Fitting a nanobody to the strands of a cupin domain

A protein surface made mostly of β-strands poses a mixed chemical problem. Its greasy side chains invite close packing, while its charges and exposed backbone groups need polar partners if they are to give up their water. This site, on an (S)-ureidoglycine aminohydrolase cupin domain-containing protein from Vigna, presented all of these side by side.

The target sequence was: MSNVIEKLGLKIIRNPPEEMLTELGVRQWTRWSCPPKSFHWIYGFKETCYILEGKVKITIKNESVEIVAGDLVVFPKGMSCTWDILVAVDKHFSYA

The binder, a nanobody (VHH), started as: QVQLQESGGGLVQAGGSLRLSCAVSGSISSLNAVDWYRQAPGKQRELVASLIDNDITQYADSVKGRFTITRDNAKNTVYLQMNSLKPEDTAVYYCHAYKVDDDDDTDYDEYWGQGTQVTVSS

Here is the predicted structure of the unmutated complex.
């Protein structure tokens, strides 16, 4: 992992090498898409996701981080956050 | 206080269908999401389907295209339509919901039903 950014409890790997995605099996994970929308989500399990398209602002207690296409993101179990989808999102995801 | 009551489980042959119901006491519209989980013997509980803000859906890959989550606001009920059932769908199915505090998005209440058994015979 050459570029790990930690913010708001998220781990973000921007534009990971394809070898990493292959080793994790990302391209075989469940796919999910959503148009621009705002909603709350609570992670019952740790989720690892890879953003194929889109831009999402993740907010916790008035602090935010944006995740964008090319990001591999780890959401810890128990995280409660607001998803603001600014550009329609398409992602792969897996629960640990 | 919200309470969830599941119904509609039972024994069904592979290829068959069942519809599970989750009756919500109190206002279903106050909930941020209503979900279905399942747990097979010896396995970890897994998320099967979510209905977020009444129109965003998410499904486990193993059930995509076969299961549909919907809600009926007049009946305060969420449904899981399960089609093309397989023996590996055998599990206790739990209704789950949460309500996030308006002022603190890290403060929330969770609600679980008691579960309903689904058994799919080959």
């Amino acid at each position: 992992m050459s570029n790990v950014i930690e913010k708001l409890g998220l781990k973000i790997i921007r534009n990971p090498p394809e070898e990493m995605l292959t080793e994790l099996g990302v391209r075989q994970w469940t796919r999910w898409s959503c148009p621009p929308k705002s909603f709350h989500w609570i992670y019952g399990f740790k989720e690892t996701c890879y953003i194929l398209e889109g831009k999402v602002k993740i907010t916790i207690k008035n602090e935010s981080v944006e995740i964008v296409a090319g990001d591999l993101v780890v959401f810890p179990k128990g995280m409660s956050c607001t998803w603001d989808i600014l550009v329609a999102v398409d992602k792969h995801f897996s629960y640990a | 206080q919200v309470q969830l009551q599941e119904s509609g489980g039972g024994l069904v042959q592979a290829g068959g269908s069942l519809r599970l119901s989750c009756a919500v006491s109190g206002s279903i519209s106050s909930l941020n999401a209503v979900d279905w989980y399942r747990q097979a013997p010896g396995k970890q509980r897994e998320l099967v389907a979510s209905l977020i803000d009444n129109d965003i859906t998410q499904y486990a890959d193993s059930v995509k295209g076969r299961f549909t989550i919907t809600r009926d606001n007049a009946k305060n009920t969420v449904y899981l339509q399960m089609n093309s059932l397989k023996p590996e769908d055998t599990a206790v199915y739990y209704c789950h919901a949460y309500k996030v505090d308006d002022d603190d998005d890290t403060d929330y209440d969770e609600y679980w039903g008691q579960g309903t058994q689904v058994t799919v015979s080959s």

All structures and mutation effects came from computational prediction, and none was measured. Residues are numbered sequentially along each chain, not by an antibody scheme. Each design was made from the best one so far, called the reference, and its mutations were carried forward only if it did better. At the start, the binder met the target mainly through two of its variable loops, CDR2 and CDR3, and part of its framework.

Design 1. The pair p.Asp53Tyr/p.Tyr98Leu altered both loops. In CDR2, Asp53 had grazed target Ser38 and Phe39; in CDR3, Tyr98 had hydrogen-bonded to the target's His40 backbone and lain against Trp41 and Ile42. With these mutations made, the nanobody was predicted to bind far worse. No reliable pose emerged. Losing the ring at 98 may have hurt, but so may the added bulk at 53.

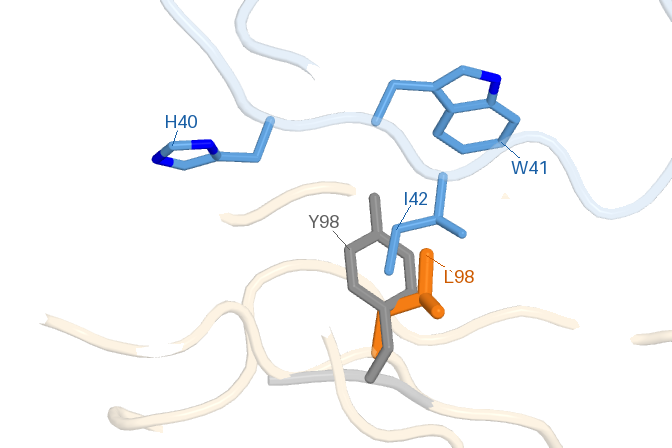
Mutation p.Tyr98Leu is laid onto the reference pose, with the old side chain gray, the new one orange, and target His40, Trp41 and Ile42 blue. Only one of the repeated predictions is pictured each time, with dashes for its possible hydrogen bonds; some don't hold up in repeat predictions, and the text doesn't count them.

Design 2. Mutation p.Ser50Gly removed a small CDR2 side chain that had rested on target Trp41. As far as predicted binding went, it was detrimental. Glycine kept no steady contact, suggesting that even serine supplied useful packing or helped hold the local backbone in shape.

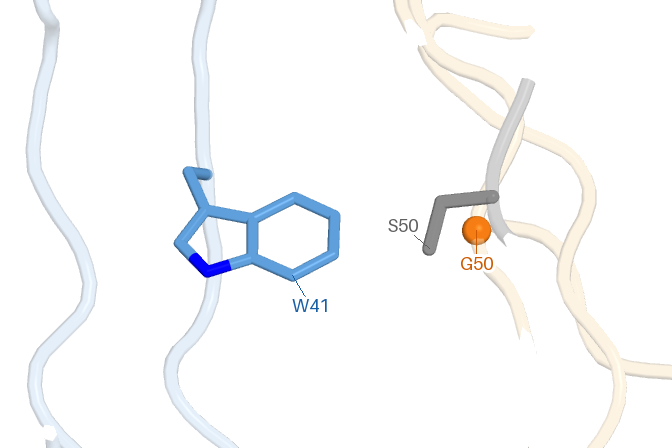
Mutation p.Ser50Gly is shown beside target Trp41.

Design 3. In p.Asn32Gly/p.Asp104Trp, both original residues were peripheral: Asn32 in CDR1 had brushed target His40, and Asp104 in CDR3 had brushed target Lys61. What the pair did was sharply reduce modelled binding. The binder could not be placed with confidence. Such light contacts did not explain the loss, though a change in loop shape might.

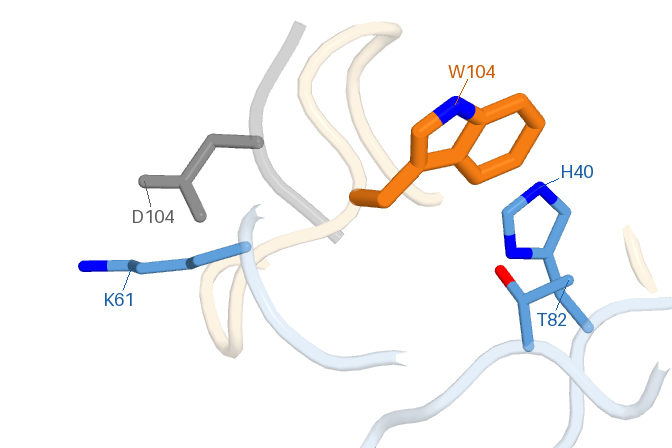
Mutation p.Asp104Trp is laid onto the reference pose near target His40, Lys61 and Thr82.

Design 4. Mutation p.Asp105Pro replaced a CDR3 aspartate that had packed against target Ile60, hydrogen-bonded to the Lys61 backbone and used its own backbone to bond with Ser80. The variant behaved as a compromised binder in the prediction. Proline kept the backbone bond to target Ser80 and added one to His40, which apparently did not make up for losing Ile60 and Lys61.

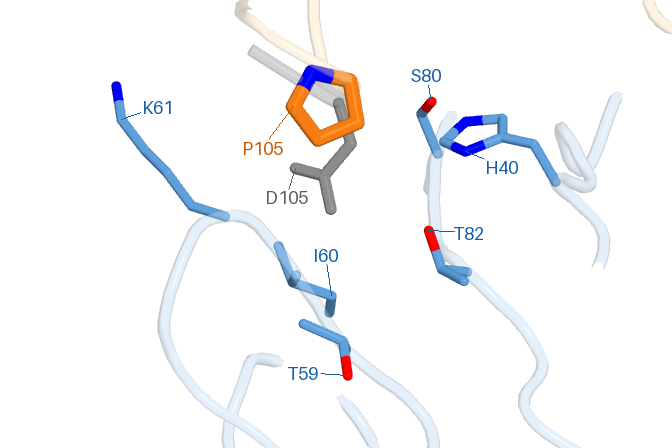
Mutation p.Asp105Pro is shown with target His40, Ile60, Lys61 and Ser80.

Design 5. Mutation p.Asp55Gly changed the CDR2 residue that had formed a salt bridge with target Lys37. Once it was made, the nanobody was expected to bind far worse. There was no dependable pose to inspect. The charge pair was probably an important anchor, although glycine's flexibility could also have unsettled the loop.

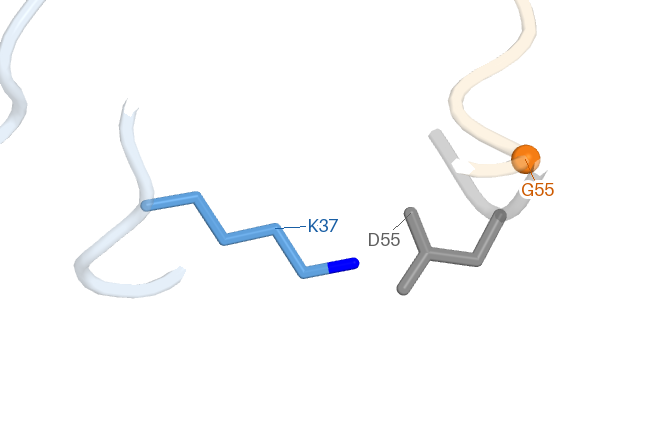
Mutation p.Asp55Gly is shown beside target Lys37.

Design 6. The pair p.Asp55Tyr/p.Tyr108Ile replaced that same aspartate along with a CDR3 tyrosine that had leaned on target Ile42 and Ser80. For computed binding, the combination was severely detrimental. The complex had no trustworthy arrangement. This fitted a need for negative charge at 55, but left the separate cost of changing Tyr108 unknown.

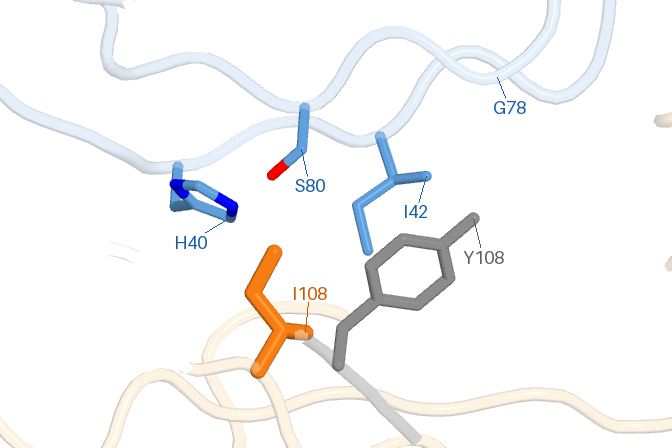
Mutation p.Tyr108Ile is shown with target His40, Ile42, Gly78 and Ser80.

Design 7. Mutation p.Thr106Gln lengthened a CDR3 side chain that had sat against target Lys61. Its effect was to boost predicted binding, and this design became the reference. Glutamine preserved the packing and added a hydrogen bond to the target's Ser80 backbone. Its amide probably reached a partner that lay too far away for threonine's hydroxyl.

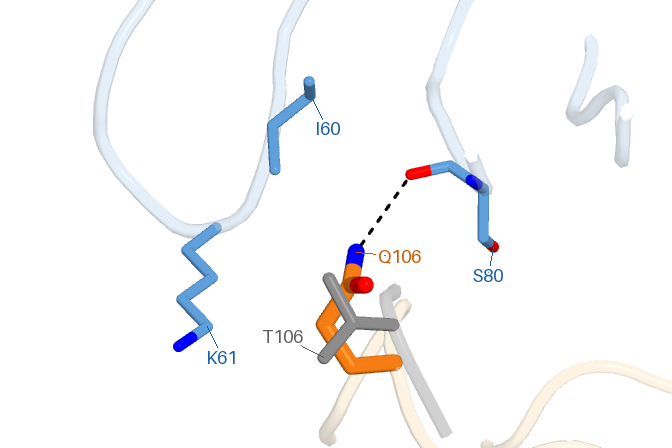
Mutation p.Thr106Gln is shown with target Ile60, Lys61 and Ser80.

Design 8. Mutation p.Ile52Pro replaced a CDR2 isoleucine that had nestled against target Phe39 and Trp41. The variant was modelled as a badly compromised binder. No convincing pose was found. Proline probably covered those rings less well, and with its restricted backbone and missing amide hydrogen it may also have distorted CDR2.

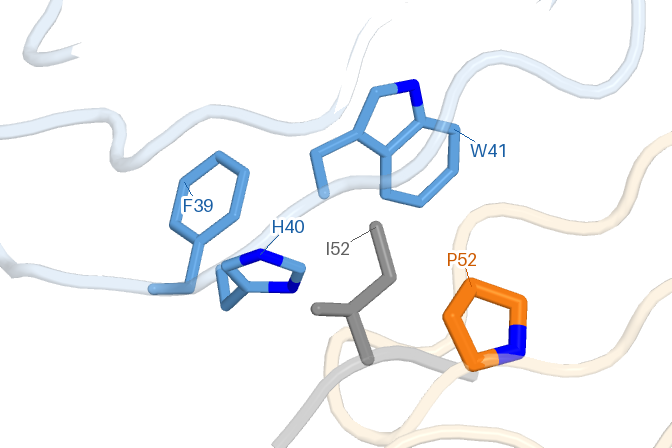
Mutation p.Ile52Pro is shown with target Phe39, His40 and Trp41.

Design 9. The pair p.Gln58Arg/p.Tyr98Phe added a charge to CDR2 and took a hydroxyl from CDR3. Gln58 had contacted target Trp32 and Phe93 and hydrogen-bonded to Tyr95; Tyr98 had engaged the target's His40 backbone, Trp41 and Ile42. With both mutations made, the nanobody was predicted to bind better, and both joined the reference. Arg58 kept glutamine's contacts and gained a salt bridge to target Glu47, despite lying near the target's positive Lys91. Phe98 gave up the hydrogen bond but packed against target His40, Trp41 and Ile42, and binder Asp105 also came to touch that histidine. The salt bridge was a plausible source of the gain, but neither mutation was tested alone.

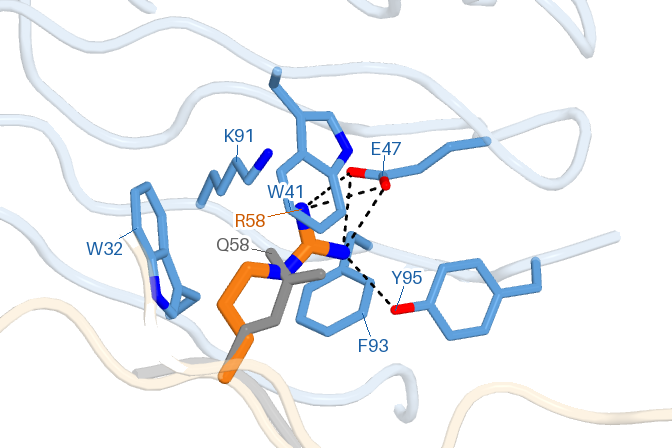
Mutation p.Gln58Arg is shown with target Trp32, Glu47, Lys91, Phe93 and Tyr95.

Design 10. The pair p.Phe98Tyr/p.Val100Ile restored the hydroxyl and enlarged a CDR3 neighbour. Phe98 had covered target His40, Trp41 and Ile42, and Val100 had touched the same histidine. In terms of modelled binding, the pair was detrimental. Tyr98 regained its backbone partner but lost target Trp41, while Ile100 stayed on His40. Two larger side chains may have crowded each other, so the hydroxyl alone could not be blamed.

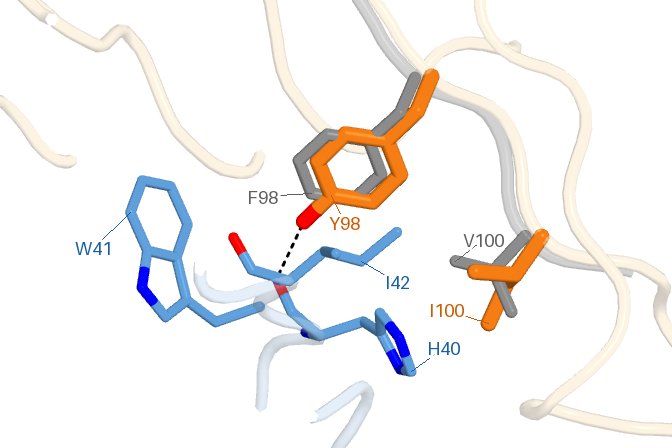
Mutations p.Phe98Tyr/p.Val100Ile are shown with target His40, Trp41 and Ile42.

Design 11. The pair p.Asp55Gly/p.Arg58Lys changed the binder's salt-bridge partners for target Lys37 and Glu47, respectively. What it did was greatly reduce expected binding. Gly55 had no lasting contact. Lys58 retained the packing and the bridge to target Glu47 but lost the hydrogen bond to Tyr95. Since p.Asp55Gly had been so damaging alone, it probably accounted for much of this loss.

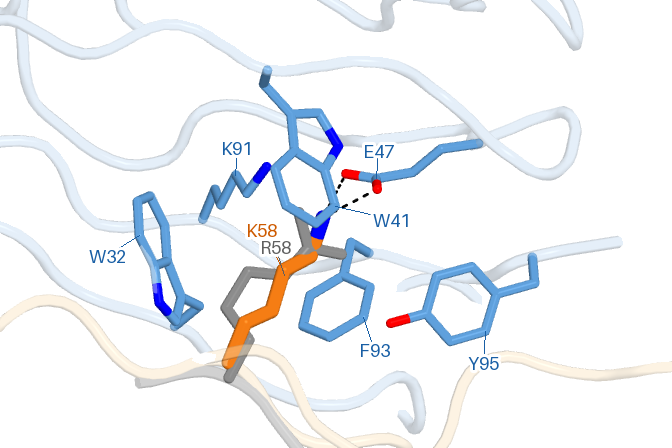
Mutation p.Arg58Lys is shown with target Trp32, Glu47, Lys91, Phe93 and Tyr95.

Design 12. The pair p.Ile56Met/p.Phe98His altered two hydrophobic contacts. Ile56 in CDR2 had fitted against target Trp32, Cys34, Lys37 and Phe39, and Phe98 against target His40, Trp41 and Ile42. The variant came out as a much poorer binder in the prediction. Met56 kept the same neighbours, whereas His98 hydrogen-bonded to target His40, stayed on Ile42 and lost Trp41. Binder Asp105 traded its packing against target His40 for a backbone hydrogen bond. A more polar ring at 98 may have been costly, though methionine's different shape could also have contributed.

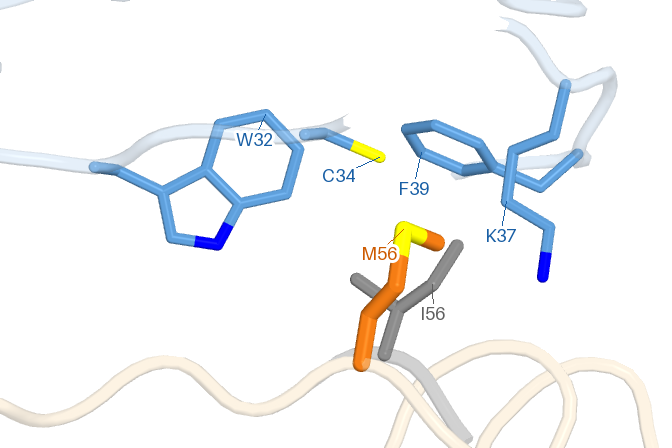
Mutation p.Ile56Met is shown with target Trp32, Cys34, Lys37 and Phe39.

Design 13. Both mutations in p.Ser50Pro/p.Tyr59Arg fell in CDR2, where Ser50 had met target Trp41 and Tyr59 had only skimmed target Thr30 and Phe93. When they were made, the nanobody was computed to bind far worse. Its placement became uncertain. Proline may have disrupted the backbone leading into the loop, but its effect could not be separated from arginine's.

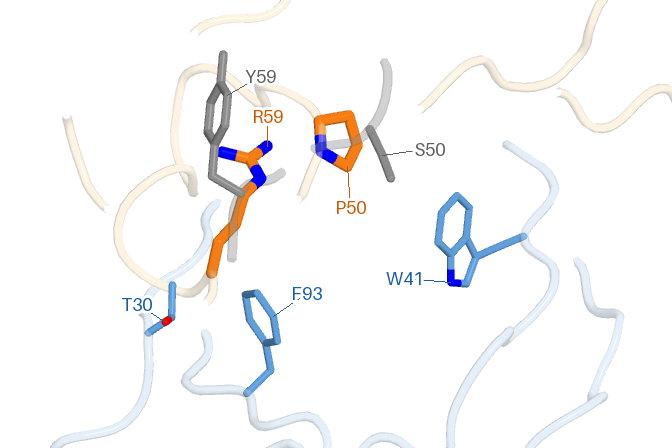
Mutations p.Ser50Pro/p.Tyr59Arg are laid onto the reference pose near target Thr30, Trp41 and Phe93.

Design 14. Mutation p.Asp35Asn neutralized a CDR1 residue in glancing contact with target Trp41. As far as predicted binding went, it was beneficial, and this design became the reference. Asn35 touched the tryptophan just as lightly, while binder Val100 gained packing against target Ile42. The direct contact did not explain the gain; perhaps a neutral amide was cheaper than a carboxylate to shield from water.

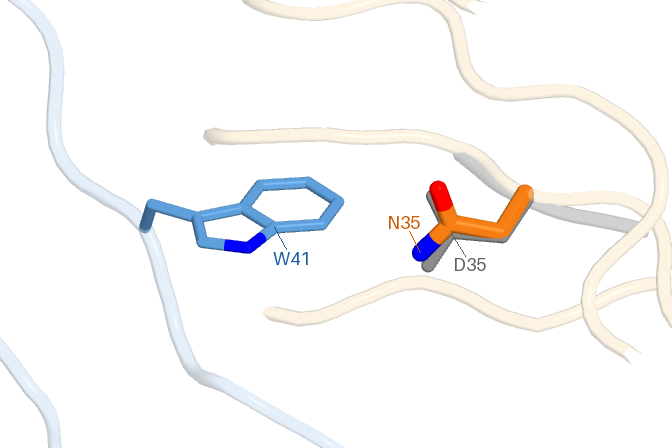
Mutation p.Asp35Asn is shown beside target Trp41.

Design 15. Mutation p.Lys99Arg exchanged positive side chains at a CDR3 position with no persistent target contact. What it did, basically, was leave modelled binding as it was, so the reference kept lysine. Arginine found no steady partner either, which probably explained why the swap mattered so little.

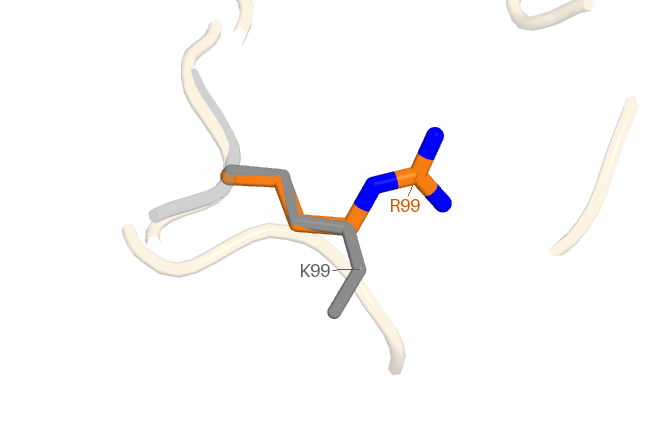
Mutation p.Lys99Arg is shown with no target residue close enough to draw.

Design 16. Mutation p.Asp105Trp put a large ring where the CDR3 aspartate had engaged target Ile60, Lys61 and Ser80. The variant behaved as a weaker binder in the calculation. Tryptophan kept the backbone bond to target Ser80 and lay against His40 and Thr82. Like proline, it lost target Ile60 and Lys61, suggesting that those contacts were worth more than their replacements.

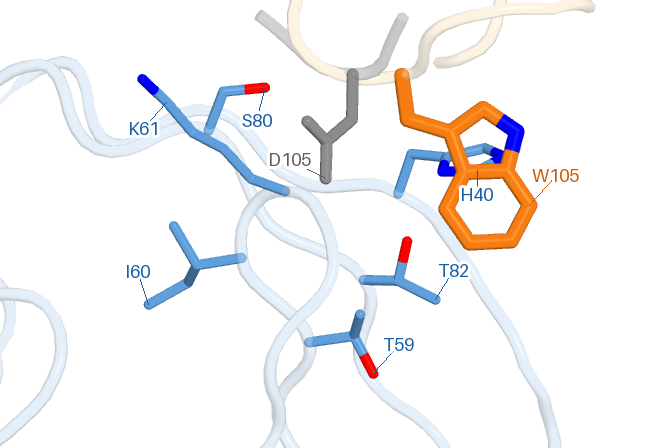
Mutation p.Asp105Trp is shown with target His40, Ile60, Lys61, Ser80 and Thr82.

Design 17. Mutation p.Ile56Gln placed an amide where the CDR2 isoleucine had touched target Trp32, Cys34, Lys37 and Phe39. With this mutation made, the nanobody was predicted to bind far worse. Glutamine retained target Cys34 and Lys37 but lost both aromatic partners, probably because a polar group suited this greasy patch poorly.

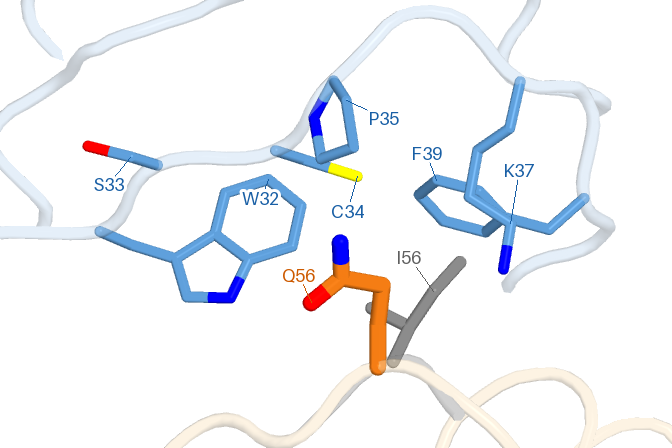
Mutation p.Ile56Gln is shown with target Trp32, Cys34, Lys37 and Phe39.

The best design overall was design 14, carrying p.Asp35Asn/p.Gln58Arg/p.Tyr98Phe/p.Thr106Gln. It was predicted to bind far better than the starting nanobody, with a confidently modelled interface.

Its sequence was: QVQLQESGGGLVQAGGSLRLSCAVSGSISSLNAVNWYRQAPGKQRELVASLIDNDITRYADSVKGRFTITRDNAKNTVYLQMNSLKPEDTAVYYCHAFKVDDDDDQDYDEYWGQGTQVTVSS

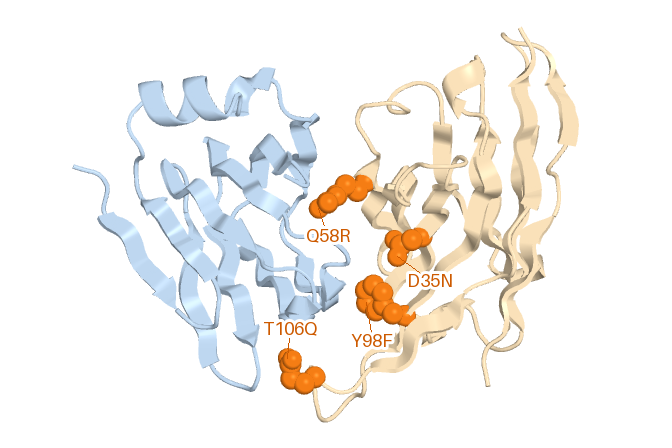
The final complex is shown with the target pale blue, the binder pale orange, and side chains that differ from the start as orange spheres.

Against this target, the predictions favored a hydrophobic core of contacts from CDR2 and CDR3. That meant isoleucines at binder positions 52 and 56 to cover the patch formed by target Trp32, Phe39 and Trp41, with a small serine at 50. Binder Phe98, Val100 and Tyr108 covered the target's stretch from His40 to Ile42, although these positions were only ever changed in pairs of mutations.

Around that core, the predictions favored well-placed polar groups on the binder: aspartate at 55 facing target Lys37, aspartate at 105 and glutamine at 106 reaching the target's backbone, and neutral asparagine at 35. Arginine at 58, favored together with Phe98, reached both target Glu47 and Tyr95.

They disfavored glycine at 50 or 55, proline at 52 or 105, tryptophan at 105 and a polar amide at 56. Designs that added a polar bond while preserving the existing packing fared better than those that traded established contacts for new ones.